# Minibinder substitutions against ecotin

The target was ecotin from Strigomonadinae.

Target sequence: MAYCTVDIDYAEPVEGNKRIIFALDPFDPSFEAAHCRLQLIPGRMVELARADASSAPTLGGTVEEMLLESGPTCYFVDLAEELVMTRIALHAAADEEKVRHFVPLADAPVFRYNSRFPVVVYLPEDAELRYSVWTSGGEMTAQEE

Starting minibinder sequence: SLPDLRRRGYVQLPLKDGSILLVAQSIKASEEEARRIIRELENRGYRVEMTRSPAGRIMLRVR

Computed backbone of the complex, before any changes:
């Protein structure tokens, strides 16, 4: 029997959007389920004054995991166009230095880790996708008083 | 046979049962536009069911 994991026909993205497909490093399946998590961190590279970049602005939006009974799992990203900043920035003189800064989705979500399937993400053309892998050291019992 | 709805904002996911799931890329997709798409597909002889994902994203199942 041929194994055809890569033959899943992933749909083309909507016009003006893109699709990113990547593989996760394999671990033992029970370890993945119990101790590994995938954080998806979509965002945009934005030119900002250095002071604004230092304030750690974020974007609104969502990442939705599409769990289909009869279809592949994939992720849909919506990003707002407006930045969220925590400080009032007075726009300084026009000659203020600008830097390119990655502005991430606020509270970027964490999902189950499953290396048996590719991670498939649909996102805006102008977005960048970063990701982090989280592992736990196990459970501890909280000390009672 | 199924028209290409990517320019109208839908990703077309083929399902194992042979149906097609149209998933709105934007969570803010117009329900009015979705209804227009449904009417167009039904006029072509398809059966269409509208549902929403847990986040409220419009989905159209086409058989």
């Amino acid at each position: 029997m041929a194994y055809c994991t890569v033959d899943i026909d992933y749909a083309e993205p909507v016009e003006g959007n893109k699709r990113i497909i990547f593989a996760l490093d394999p671990f033992d399946p029970s370890f993945e389920a119990a101790h590994c998590r995938l954080q998806l961190i979509p965002g945009r590279m934005v030119e900002l004054a250095r002071a604004d970049a230092s304030s750690a602005p974020t974007l609104g939006g969502t990442v939705e995991e599409m769990l289909l009974e009869s279809g592949p799992t994939c992720y849909f990203v919506d990003l707002a166009e407006e930045l969220v900043m925590t400080r009032i920035a007075l726009h300084a003189a026009a000659d203020e230095e600008k830097v390119r800064h990655f502005v991430p989705l606020a509270d970027a979500p964490v999902f189950r880790y499953n290396s048996r399937f590719p991670v498939v993400v649909y996102l805006p053309e102008d977005a960048e996708l970063r990701y982090s892998v989280w592992t736990s050291g196990g459970e501890m019992t909280a000390q009672e008083e | 046979s199924l028209p290409d709805l990517r320019r109208r904002g839908y990703v077309q996911l083929p399902l194992k049962d042979g149906s097609i799931l149209l998933v709105a890329q934007s969570i803010k997709a117009s329900e009015e536009e979705a209804r227009r798409i449904i009417r167009e597909l039904e006029n072509r002889g398809y059966r269409v069911e509208m549902t929403r994902s847990p986040a409220g994203r419009i989905m159209l199942r086409v058989r």

All structures and changes in binding described here were predicted by a computational model, not measured.

## Round 1: L13F

With L13F, predicted affinity rose. On the binder's first strand, Leu13 had only grazed the target's Ala11, Leu68, Cys74 and Tyr122. Phe13 nestled against them and also reached Phe76, suggesting that a flat aromatic ring filled this largely nonpolar patch better. The binder's Gln25 also moved its hydrogen bond from the backbone of target Val77 to that of Val14. This design became the baseline.

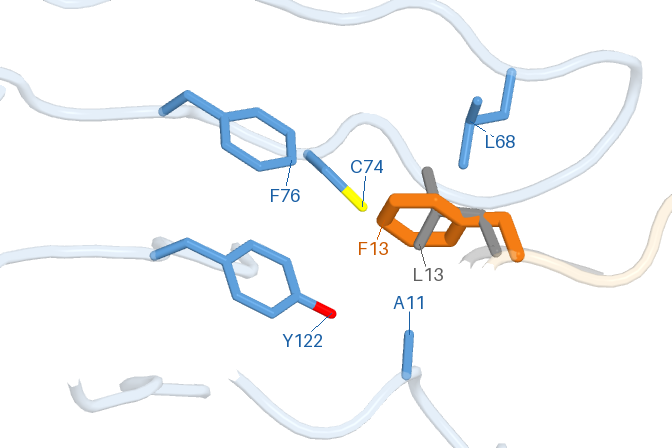
L13F beside target Ala11, Leu68, Cys74, Phe76 and Tyr122, with the old side chain gray, the new one orange and target residues blue. Here and below, any dashes link polar atoms that lie close in one sampled model; the text follows the consensus of the predictions, so the two can differ.

## Round 2: Q25L and I27L

The loop substitutions Q25L and I27L scored below the baseline. Leu25 kept glutamine's contacts with target Val14, Asn17 and Tyr122 and added Phe76, but could not hydrogen-bond to the Val14 backbone. Leu27 held on to target Asp78 and gained Thr62, while binder Arg6 lost touch with target Glu12. The missing hydrogen bond may have outweighed the extra packing, and the pair was dropped.

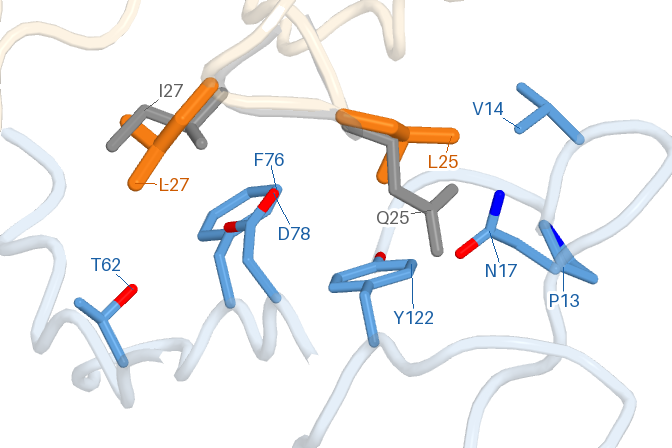
Q25L and I27L near target Val14, Asn17, Thr62, Phe76, Asp78 and Tyr122.

## Round 3: K16Y

K16Y left predicted affinity about the same. In this binder loop, the backbone of Lys16 had hydrogen-bonded to target Glu69, whereas Tyr16 rested against Ser70. One modest contact apparently replaced another, and the baseline kept lysine.

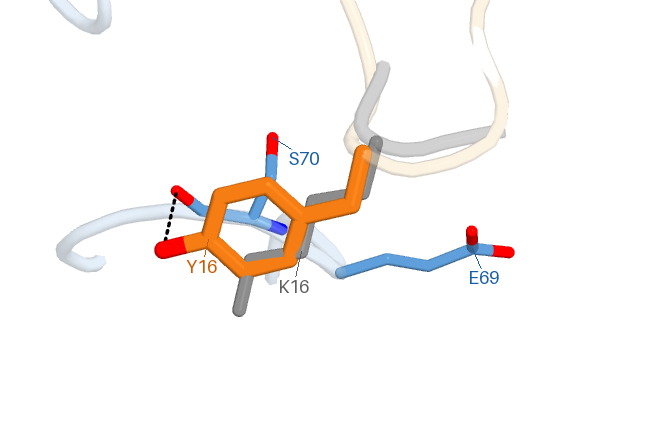
K16Y next to target Glu69 and Ser70.

## Round 4: Q25Y and P54Y

Together, Q25Y and P54Y produced a large predicted loss. Tyr25 extended to target Phe76 and Leu123 and hydrogen-bonded to the backbone of Val77 instead of Val14, while binder Ile27 lost its backbone hydrogen bond to target Asp78. Loop position 54 only brushed target Glu64 with either residue. The bulky ring at 25 may have disturbed its own loop, though the two effects were not separated. Neither was kept.

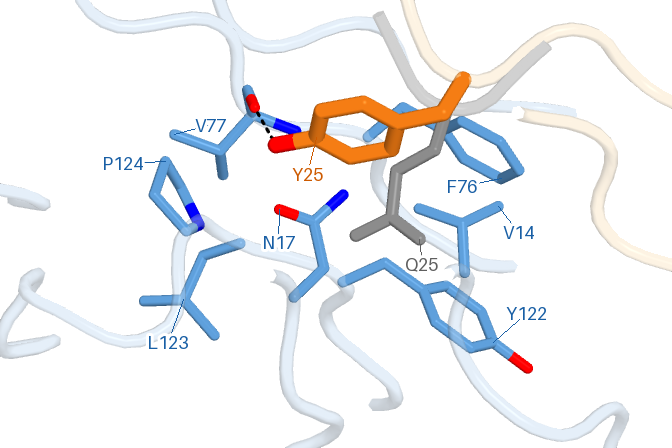
Q25Y among target Val14, Asn17, Phe76, Val77, Tyr122 and Leu123.

## Round 5: R6L and Q25R

The design with R6L and Q25R was predicted to bind much worse. Binder Arg6 had lain along the target loop of Glu12, Pro13 and Val14, which leucine hardly reached. Arg25 gave up the Val14 hydrogen bond but bonded to target Asn17 and the Val77 backbone, and formed a salt bridge with Asp78. These new polar contacts seemingly could not offset a looser hold on the loop or a poor fit at 25, and the baseline stood.

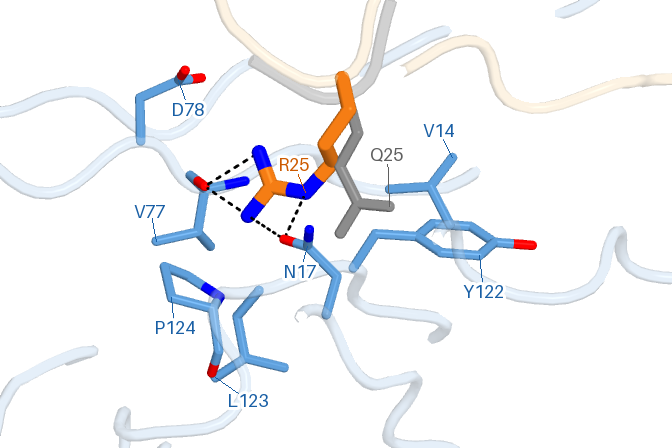
Q25R with target Val14, Asn17, Val77, Asp78, Tyr122 and Leu123.

## Round 6: F13E, I27L and P54R

Combining F13E, I27L and P54R sent predicted affinity down sharply. Of the target patch that phenylalanine had covered, Glu13 touched only Leu68. The binder shifted, and its Arg6 formed a salt bridge with target Asp9. Positions 27 and 54 kept their earlier contacts, so the charge placed on a nonpolar patch was the likeliest cause. The set was discarded.

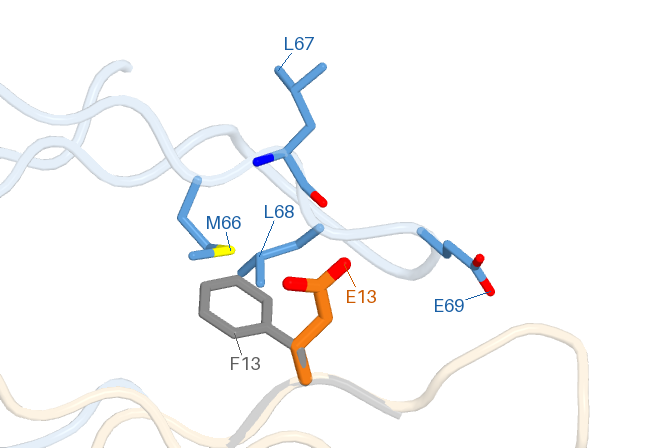
F13E near target Met66, Leu67, Leu68 and Glu69, with the old binder laid onto the new pose.

## Round 7: Q25F

Q25F on its own came out far behind in the prediction. Phe25 retained contact with target Val14, Asn17 and Tyr122 and spread to Leu123 and Pro124, but lost the hydrogen bond to the Val14 backbone. A broader nonpolar surface was apparently a poor trade for a slim amide able to pair with the target's backbone. Gln25 stayed.

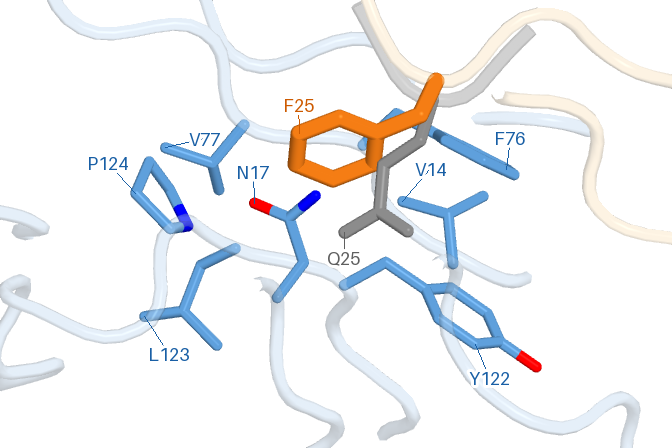
Q25F against target Val14, Asn17, Tyr122, Leu123 and Pro124.

## Round 8: L15K and V23T

Predicted affinity fell with the strand substitutions L15K and V23T. Leu15 had leaned on target Glu69, whereas Lys15 merely skimmed Leu68 and Glu69 and made no salt bridge. Thr23 still met target Phe76, but with a hydroxyl in place of one of valine's methyl groups. Either change could have weakened nonpolar packing, and both were set aside.

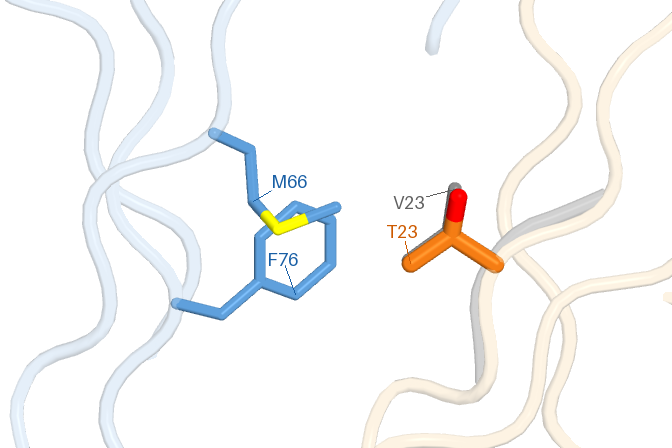
V23T beside target Met66 and Phe76.

## Round 9: K16L and I27L

K16L with I27L gave a predicted gain. Leu16 traded a backbone hydrogen bond to target Glu69 for contact with Ser70. Leu27 kept both its packing and its backbone hydrogen bond with target Asp78, and its differently branched side chain also reached Thr62. That added contact may have helped, but neither substitution was tested alone. Both entered the baseline.

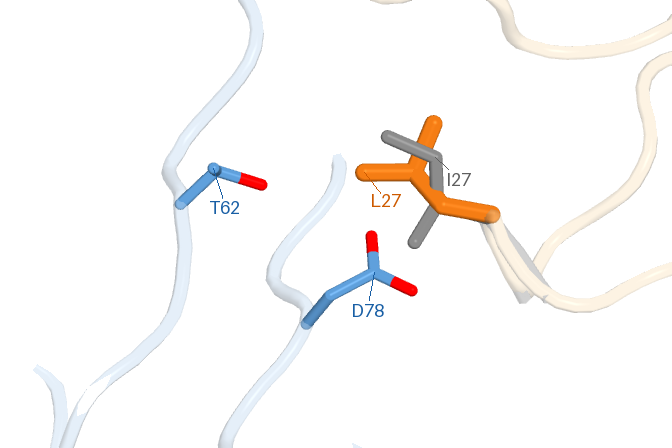
I27L next to target Thr62 and Asp78.

## Round 10: V23I, S26P and R57T

The combination of V23I, S26P and R57T scored far below the baseline. The model could not place this binder reliably, so its new contacts were unknown. Previously, Val23 had touched target Phe76, and Ser26 had been at the fringe of Asp78. Arg57, on the binder's fourth strand, had lain against Phe76 and formed salt bridges with target Glu64 and Asp78. Short, neutral threonine cannot make such bridges, though proline might also have distorted the loop at 26. None of these was retained.

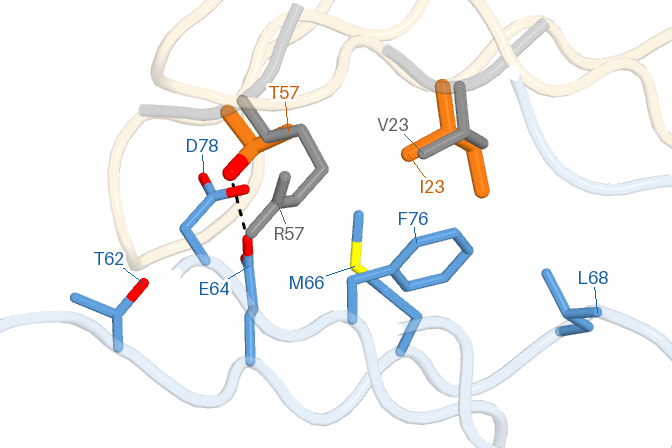
R57T and V23I with target Thr62, Glu64, Met66, Leu68, Phe76 and Asp78.

## Round 11: R6N and F13D

A steep predicted loss followed R6N and F13D. Asn6 touched target Ala11 but gave up arginine's contacts with Glu12 and Pro13 and the backbone hydrogen bond with Glu15. Asp13 left most of the nonpolar patch, keeping target Leu68 and hydrogen-bonding to the Glu69 backbone. The binder changed position, plausibly because both footholds had weakened, and the baseline was unchanged.

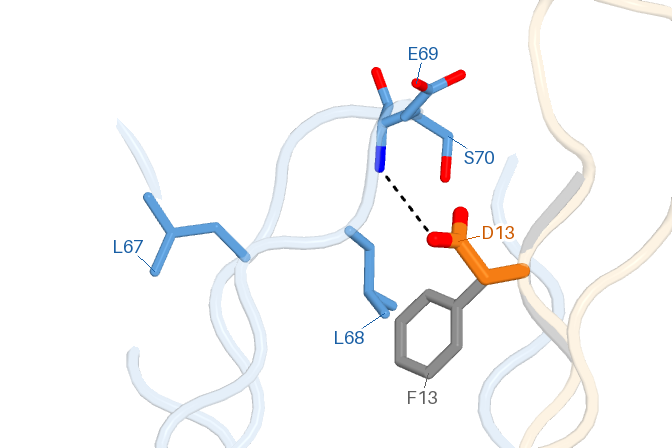
F13D near target Leu67, Leu68, Glu69 and Ser70, with the old binder laid onto the new pose.

## Round 12: Q12W and L21N

With Q12W and L21N, the binder was predicted to bind far worse. Trp12, like glutamine, scarcely met target Ala11, and Asn21 lost leucine's faint contact with target Leu68. These small changes did not explain the size of the drop. The effect may have been indirect, since binder Arg6 also let go of target Glu12, Pro13 and Glu15. The pair was not kept.

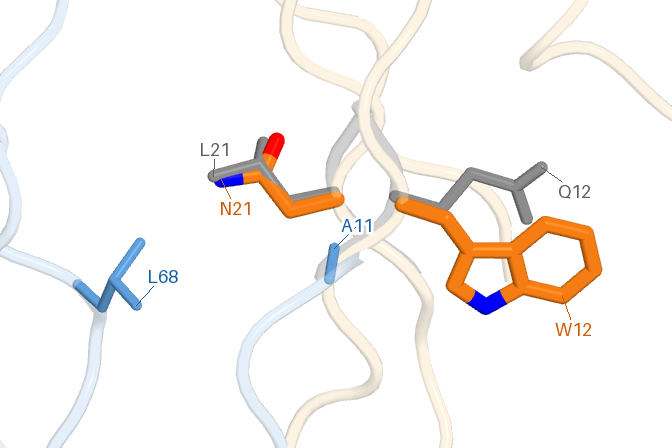
Q12W and L21N near target Ala11 and Leu68.

## Round 13: V11Y and F13R

V11Y and F13R, both on the first strand, lowered predicted affinity greatly. Tyr11 kept valine's contacts with target Phe76 and Tyr122 and added Ala11. Arg13 retained only Leu68 from the nonpolar patch and hydrogen-bonded to the backbone of target Pro72. Binder Arg6 and Arg7 also lost their links to target Glu15. Positive charge at 13 appeared no more suitable than negative, although Tyr11 may have contributed. Both were dropped.

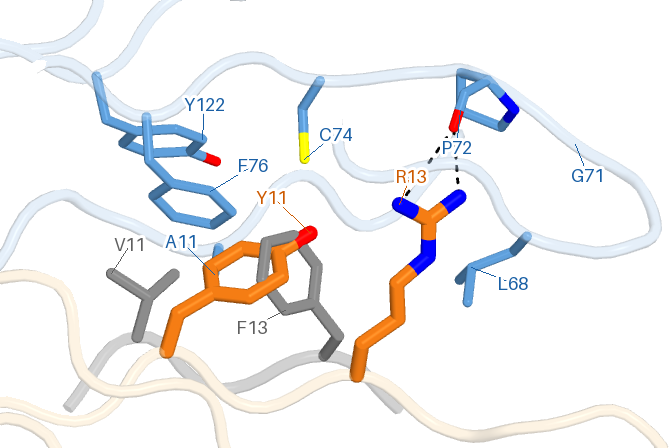
V11Y and F13R among target Ala11, Leu68, Pro72, Cys74, Phe76 and Tyr122.

## Round 14: Q25E

Q25E came out behind the baseline in the prediction. Glu25 preserved glutamine's contacts, including the hydrogen bond to target Val14, and added contact with Phe76 and a hydrogen bond to Asn17. Binder Val11, however, lost contact with target Phe76. Since the two side chains have nearly the same shape, the cost of partly burying a charge was a plausible explanation. Glutamine remained.

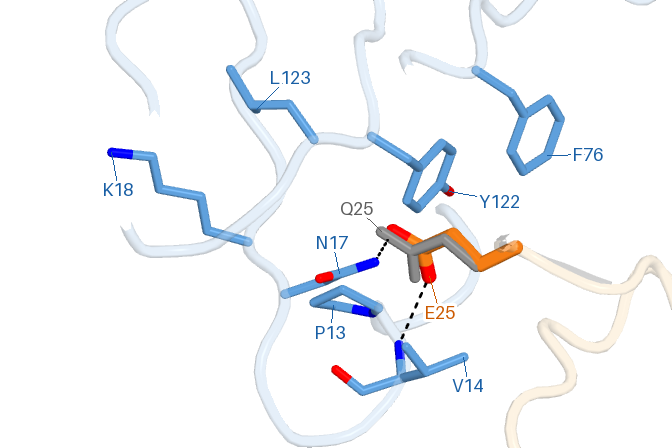
Q25E surrounded by target Pro13, Val14, Asn17, Phe76 and Tyr122.

## Round 15: L15Q, L16D and P54K

With L15Q, L16D and P54K, the design scored above the baseline. Leu15 had been making only glancing contact with target Glu69, whereas Gln15 hydrogen-bonded to the Ser70 backbone. Asp16 stayed against Ser70 and added a hydrogen bond to it through its own backbone. Lys54, like proline, hardly engaged target Glu64. Binder Gln25 switched its bonding from target Val14 to the backbones of Val77 and Tyr122, and binder Met59 lost contact with target Met66. Polar residues may have suited the loop around Ser70, but no single substitution could be credited. All three joined the baseline.

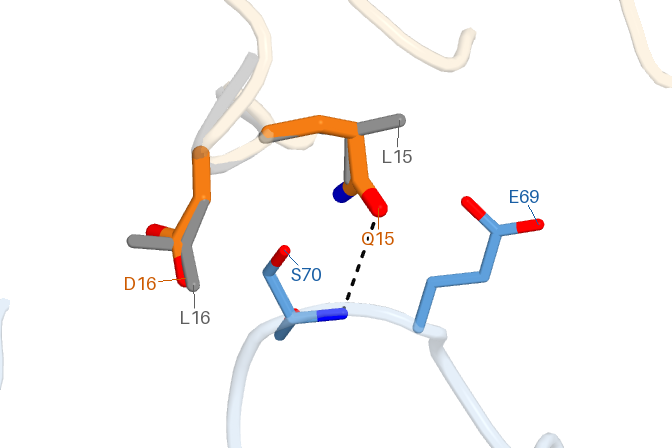
L16D and L15Q beside target Glu69 and Ser70.

## Round 16: F13W and L27N

F13W paired with L27N was predicted to bind much more weakly. Trp13 covered most of the same target patch, reaching Tyr10 but losing Phe76. Asn27 kept its Asp78 contacts and replaced packing against target Thr62 with a hydrogen bond. Binder Val11 lost contact with target Tyr122, as did the Gln25 hydrogen bond, and binder Val23 parted from target Met66. Tryptophan may have been too bulky for its neighbors, though Asn27 could have shared the cost. Neither was adopted.

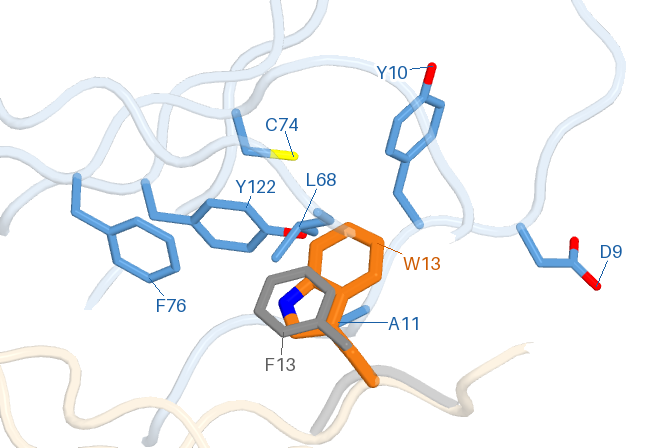
F13W against target Tyr10, Ala11, Leu68, Cys74, Phe76 and Tyr122.

## Round 17: R57K

R57K alone caused a large fall in predicted affinity. Lys57 still lay against target Phe76 and paired with Asp78, but the salt bridge to Glu64 was gone. Binder Phe13 and Val23 also lost contact with target Tyr122 and Met66, respectively. Arginine's broad guanidinium group could probably span both acids where lysine's single amine could not, and Arg57 was retained.

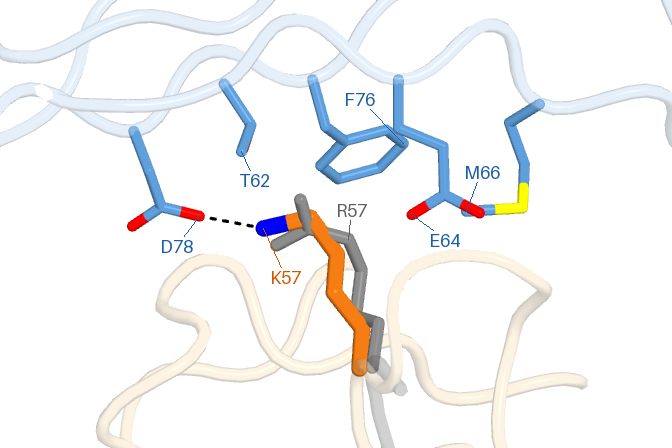
R57K near target Thr62, Glu64, Met66, Phe76 and Asp78.

## The final design

The best design came from round 15 and differed from the start by L13F, L15Q, K16D, I27L and P54K. It was predicted to bind far better than the starting binder, and the model was confident in its interface.

Final sequence: SLPDLRRRGYVQFPQDDGSILLVAQSLKASEEEARRIIRELENRGYRVEMTRSKAGRIMLRVR

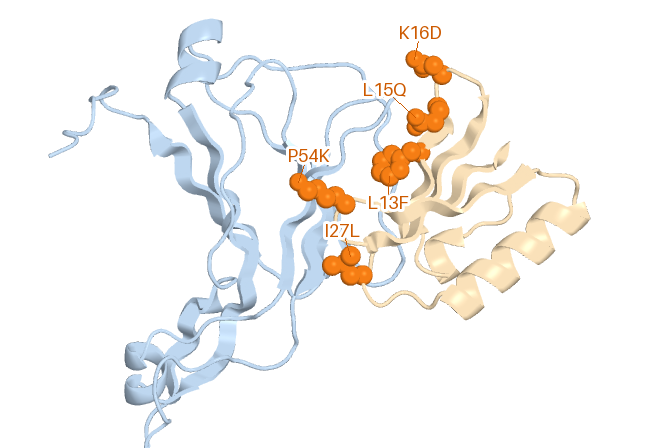
The whole final complex, with the target pale blue, the binder pale orange and side chains that differ from the start as orange spheres.

## What this target wants from a binder

The predictions favored a nonpolar center, with binder Phe13 covering target Ala11, Leu68, Cys74, Phe76 and Tyr122, and Val11 and Val23 also meeting Phe76. Phenylalanine at 13 beat leucine directly. Designs with a charge or tryptophan there scored far lower, though each carried other substitutions.

Two polar positions were demanding. At binder position 25, the predictions favored glutamine, a neutral amide that bonded to the target's backbone, and every design with an aromatic, aliphatic or charged replacement fell behind. At 57 they favored arginine bridging target Glu64 and Asp78, and even lysine was costly.

The evidence at the edges came mostly from combined substitutions. It supported keeping binder Arg6 along the target loop from Glu12 to Glu15, Leu27 beside target Thr62 and Asp78, and Gln15 and Asp16 hydrogen-bonding to target Ser70. Position 16 accepted varied side chains, and 54 made little contact. Overall, the predictions argued against charge on the nonpolar patch, and against bulky side chains that add contacts while disturbing those of their neighbors.